The target is the HTH crp-type domain-containing protein from *Listeria booriae*.

Target sequence: MNIEWRNRTFFGKQALEFSEEDKFFVIKKGIVEVQTKSGSVLTYLGVGDMVIANENLDFFARTALDLEETKIDLPLFPGYYDALLVERLDEYHYNAEARVSICLKKLAEKFGTNRDGEIQITPIFTQYDIANYCNLKREYISVLLRRMAGRKIIRMKPKPWAVPDMQALEQYISENGY

Starting minibinder sequence: MIKEIVKTLLDLGIYLFKLMKKIAKEKIDKGEELSDEEEEAFKKAEKRIDRLIEILVEIEKKEQ

All structures and binding effects described here are computed predictions rather than measurements.

When L9M and L52I are modeled together, the complex with the target is stabilized. On binder helix 1, L9 touches only target L85, whereas the longer, flexible M9 also reaches target L42, R88 and L89. On helix 2, I52 keeps the leucine's contacts with target L85 and L89. The methionine's reach may explain the gain, although neither change is tested alone. This mutant becomes the baseline.

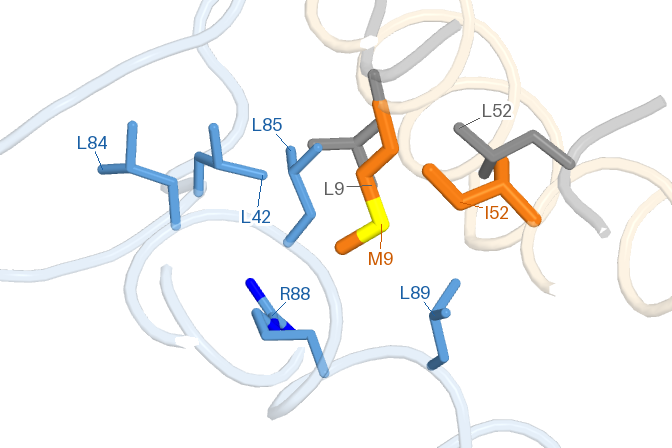
L9M and L52I near target L42, L85, R88 and L89, with old side chains gray, new ones orange and target residues blue. Each close-up shows one of several predicted models, with close polar atoms joined by dashes; the text goes by what most predictions agree on, which may be fewer bonds.

The Y15W/F42Y mutant is predicted to bind worse than the baseline and is dropped. Tryptophan lies against target I52 and N54 but lacks the tyrosine's hydrogen bonds to target D22 and the A53 backbone. Binder Y42 loses the phenylalanine's contact with target L74, so either site could contribute.

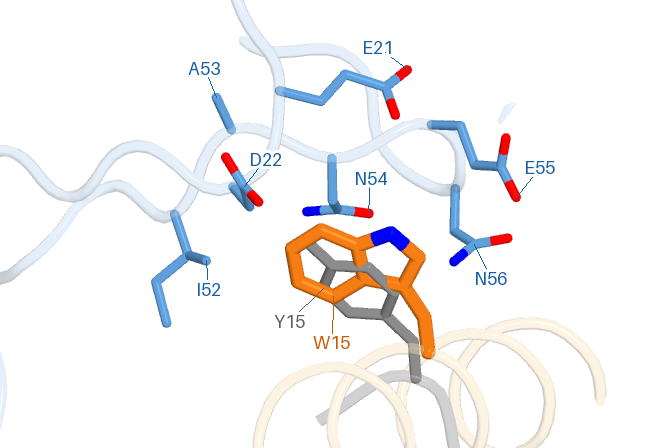
Y15W near target D22, I52, A53 and N54.

In the E37Q/A41L mutant, predicted recognition of the target is intact. The larger L41 touches target L74 as well as P78, while binder Q37 loses contact with target P75. These effects may cancel, and the baseline stands.

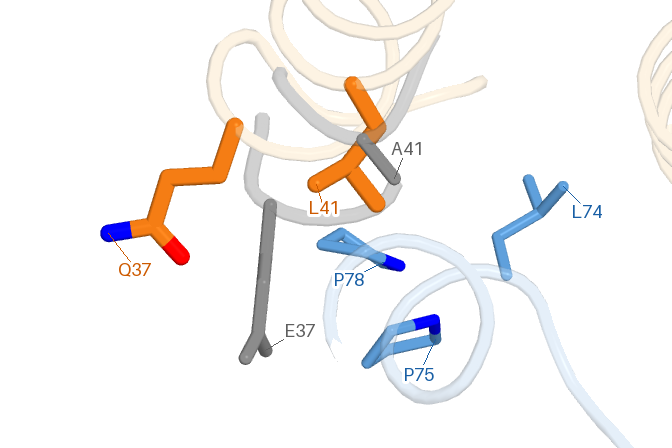
A41L and E37Q beside target L74, P75 and P78.

When E4T and R48I are modeled, the complex is essentially unaffected. Binder T4 loses the hydrogen bonds to target T36, S38 and S40. Binder I48 gives up the salt bridge to target D82 but still touches target Y81 and V86. The contacts do not explain why these losses cost so little. Neither change is kept.

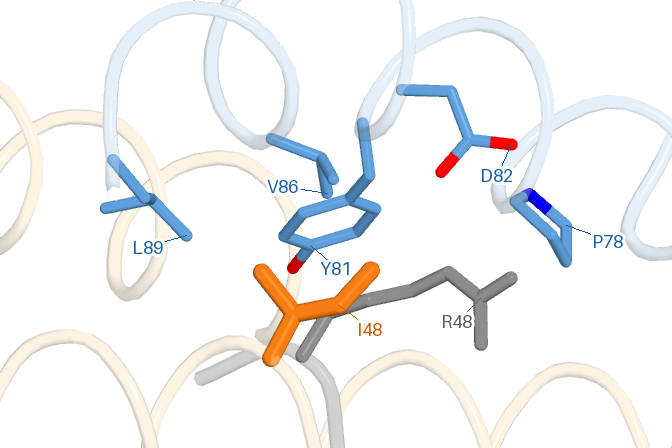
R48I near target P78, Y81, D82 and V86.

The L12T/I55V mutant is predicted to bind far better and becomes the baseline. On helix 1, T12 retains target L57 and L85 but releases L84, and neighboring binder D11 gains a backbone hydrogen bond to target N56. Binder V55 preserves the contacts with target L89 and Y92. Smaller side chains may let the helices settle more favorably, but the contacts only partly explain so large a gain.

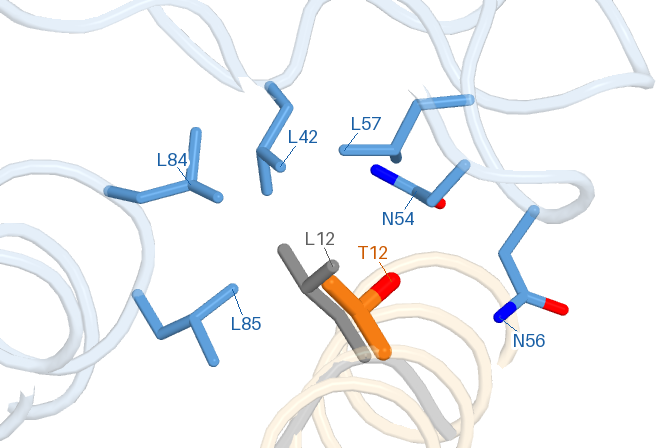
L12T near target N56, L57, L84 and L85.

In the L16F/E38S/V55T mutant, computed recognition is about the same, and the baseline is retained. Binder F16 adds target F77, L84 and L85 to the leucine's partners, target I52, Y80 and Y81. Meanwhile, binder S38 loses target P75 and binder T55 loses target Y92, possibly offsetting the ring's wider hydrophobic contact.

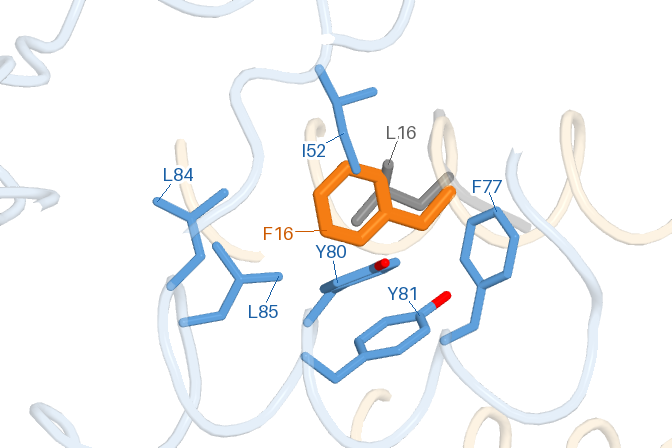
L16F among target I52, F77, Y80, Y81, L84 and L85.

When Y15L, F17W and A41K are modeled, the complex is strongly destabilized, and the mutant is discarded. Leucine cannot supply the tyrosine's hydrogen bond to target D22. Binder W17 only grazes target Y81, losing the backbone hydrogen bond made by F17, while binder K41 adds contact with target P75. Both replacements of binder Y15 accompany poorer predictions, suggesting a role for its hydroxyl without isolating it.

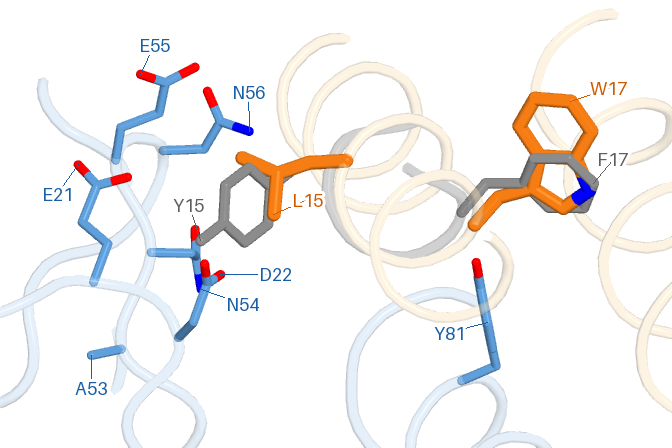
Y15L and F17W with target D22, N54 and Y81.

The K18L/R51K mutant is expected to bind about as well as the baseline, which stays in place. Binder position 18 has no persistent target contact with either side chain. Binder K51 conserves the arginine's positive charge, its salt bridge to target D90 and its contact with target L89.

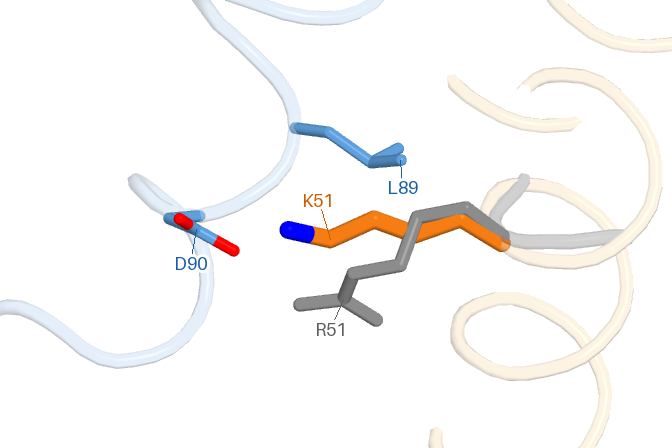
R51K beside target L89 and D90.

In the F17L/L34R mutant, predicted recognition is poorer, so neither change is adopted. Binder L17 keeps the backbone hydrogen bond to target Y81, and R34 in the binder loop loses only a marginal contact with target L74. Binder T12 separates from target L57, but this also occurs in the neutral L16F/E38S/V55T mutant. The contacts leave the decline unexplained.

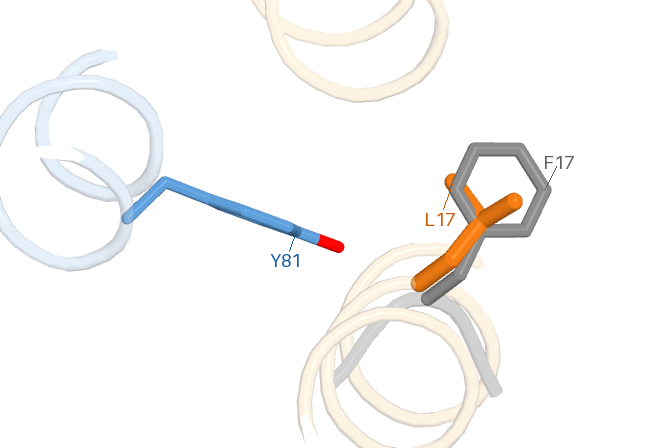
F17L beside target Y81.

When L16K and E58D are modeled, the complex is greatly destabilized, and the baseline stands. Binder K16 forms hydrogen bonds to the backbone of target F77 and Y80 but abandons the leucine's packing against target I52, Y80 and Y81. The backbone hydrogen bonds from binder G13 and F17 to target Y81 also disappear. Placing a charge in this hydrophobic patch is probably costly, although binder D58 also loses a hydrogen bond to target Y92.

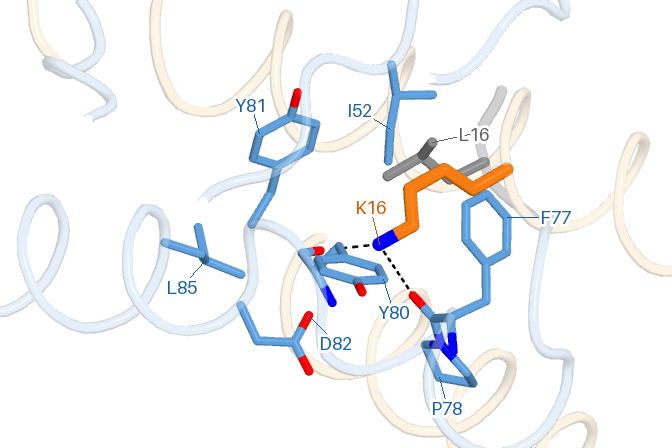
L16K among target I52, F77, Y80 and Y81.

The L19Q/E37Q mutant is predicted to bind worse and is set aside. Binder Q19 gains a hydrogen bond to target D22 but loses the leucine's contact with target F24, while binder Q37 here stays against target P75. Since E37Q also appears in a neutral mutant, the likelier cause is a polar amide facing the rings of target F24 and F77.

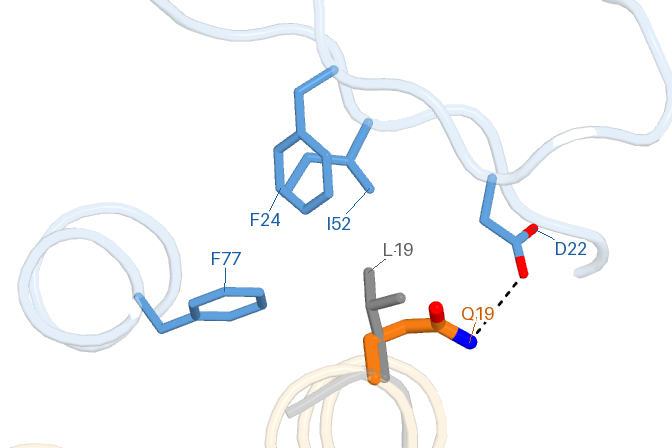
L19Q near target D22, F24 and F77.

In the A41P/I52N mutant, computed recognition is poorer, and the baseline is unchanged. Binder P41 adds contact with target L74, but proline lacks a backbone amide hydrogen and may distort helix 2. Binder N52 keeps target L89 and loses L85, consistent with a polar side chain fitting poorly against these leucines.

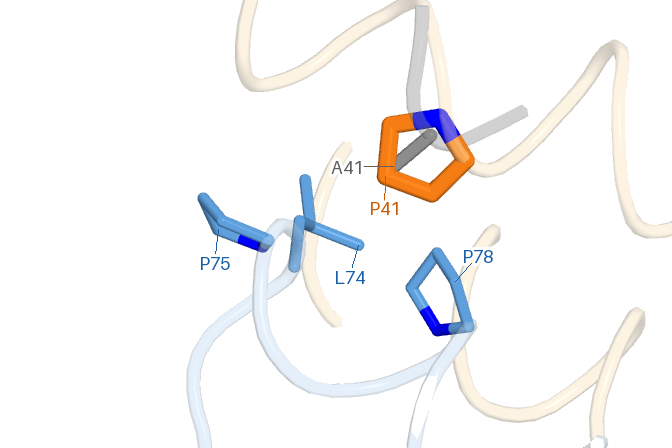
A41P beside target L74, P75 and P78.

When K22L and E38S are modeled, the stability of the complex is little affected, and neither is carried forward. Binder L22 cannot form the lysine's salt bridge to target D22, and binder S38 again keeps target L74 while losing P75. A new salt bridge between binder K27 and target D73 may compensate.

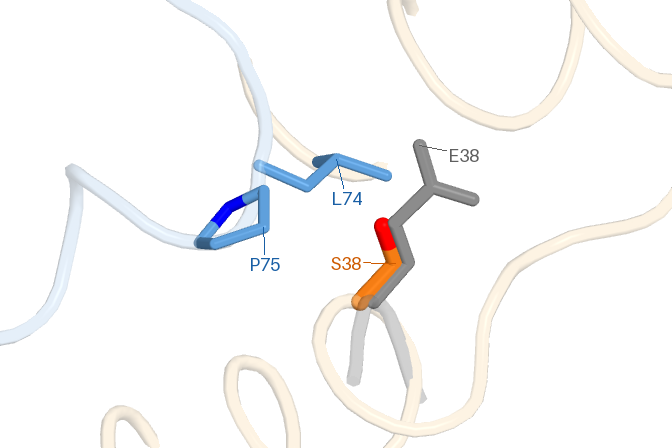
E38S beside target L74 and P75.

The M1N/L19M mutant is predicted to bind much like the baseline and is not adopted. The binder's first residue only brushes target N135 in either form. Binder M19 exchanges target D22 for I52 while retaining target F24 and F77. The contrast with glutamine suggests that hydrophobic character matters more here than exact shape.

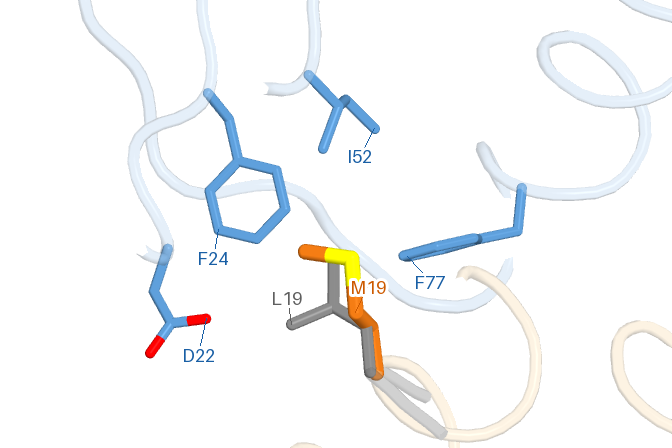
L19M near target D22, F24, I52 and F77.

In the T8Q/E58V mutant, predicted recognition is intact, and the baseline holds. Binder Q8 adds a hydrogen bond to its existing partner, target T36, while binder E4 loses one to target S38. Binder V58 loses the hydrogen bond to target Y92. Tolerance of that loss points toward L16K as the main liability in the L16K/E58D mutant.

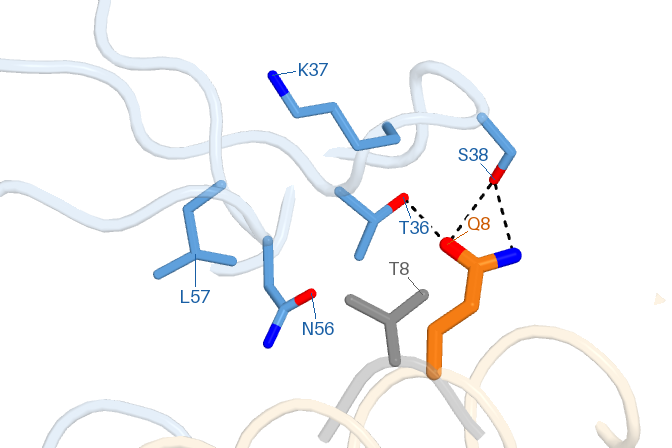
T8Q near target T36 and S38.

When R51W and I52R are modeled, the complex is severely destabilized, and both changes are discarded. Binder W51 spreads over target L85, V86 and L89 but forfeits the salt bridge to target D90. Binder R52 pairs with target D82 and leaves target L89, and binder G13 loses its backbone hydrogen bond to target Y81. As with asparagine, a hydrophilic residue at position 52 appears ill suited to the target's leucines, even with a new salt bridge.

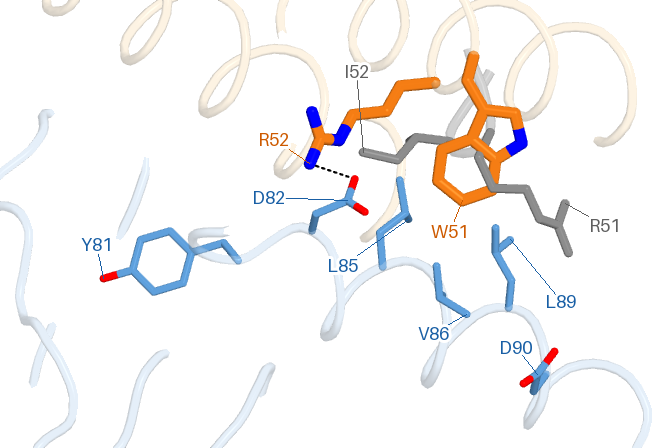
R51W and I52R near target D82, L85, V86, L89 and D90.

The I2D/E38D/A45V mutant is predicted to bind better and becomes the baseline. On helix 2, A45 touches only target Y81, whereas the bulkier V45 also reaches target F77 and P78. Binder position 2 remains in only glancing contact with target N135. Binder D38 keeps target L74, loses P75 and sits near the like charge of target D73, which gains a salt bridge to binder K27. Fuller hydrophobic packing by valine plausibly contributes, but the three changes are not separated.

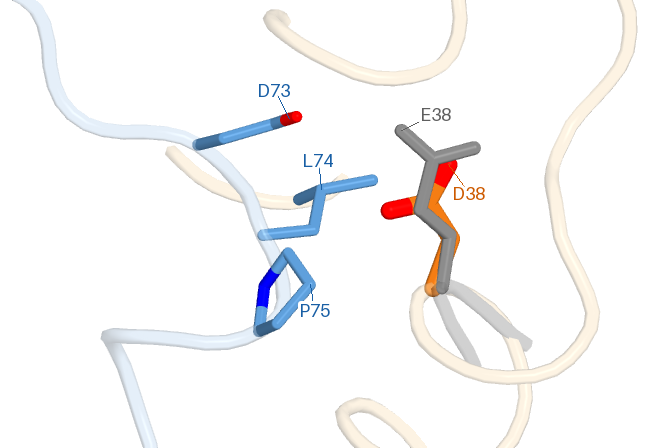
E38D beside target D73, L74 and P75.

This mutant is the best design overall. It carries I2D, L9M, L12T, E38D, A45V, L52I and I55V, has a confidently modeled interface, and is predicted to bind far better than the starting design.

Final sequence: MDKEIVKTMLDTGIYLFKLMKKIAKEKIDKGEELSDEDEEAFKKVEKRIDRIIEVLVEIEKKEQ

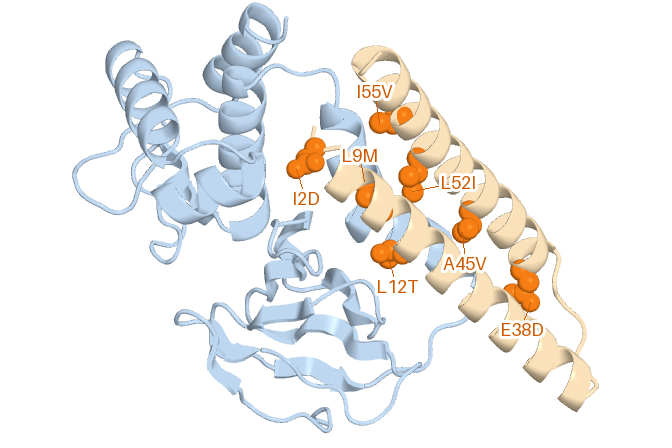
The whole final complex, with the target pale blue, the binder pale orange and side chains that differ from the start as orange spheres.

The predictions favor a binder that covers target F77, P78, Y81, L85 and L89 with suitably sized, mostly hydrophobic side chains. On helix 1, this means methionine at 9, leucine or phenylalanine at 16, and leucine or methionine at 19. On helix 2, it means valine at 45 and isoleucine at 52. More bulk is not always preferred, since the largest predicted gain comes with the smaller pair T12 and V55. All these preferences are inferred from combined changes.

The predictions also favor retaining binder Y15 and F17 and the backbone hydrogen bonds to target Y81, whereas the polar contacts of binder positions 4, 22, 48 and 58 appear replaceable. They disfavor lysine at 16, polar or charged residues at 52, glutamine at 19 and, less certainly, proline within helix 2. Designs that trade hydrophobic packing at 16, 19 or 52 for a new hydrogen bond or salt bridge are consistently predicted to bind worse.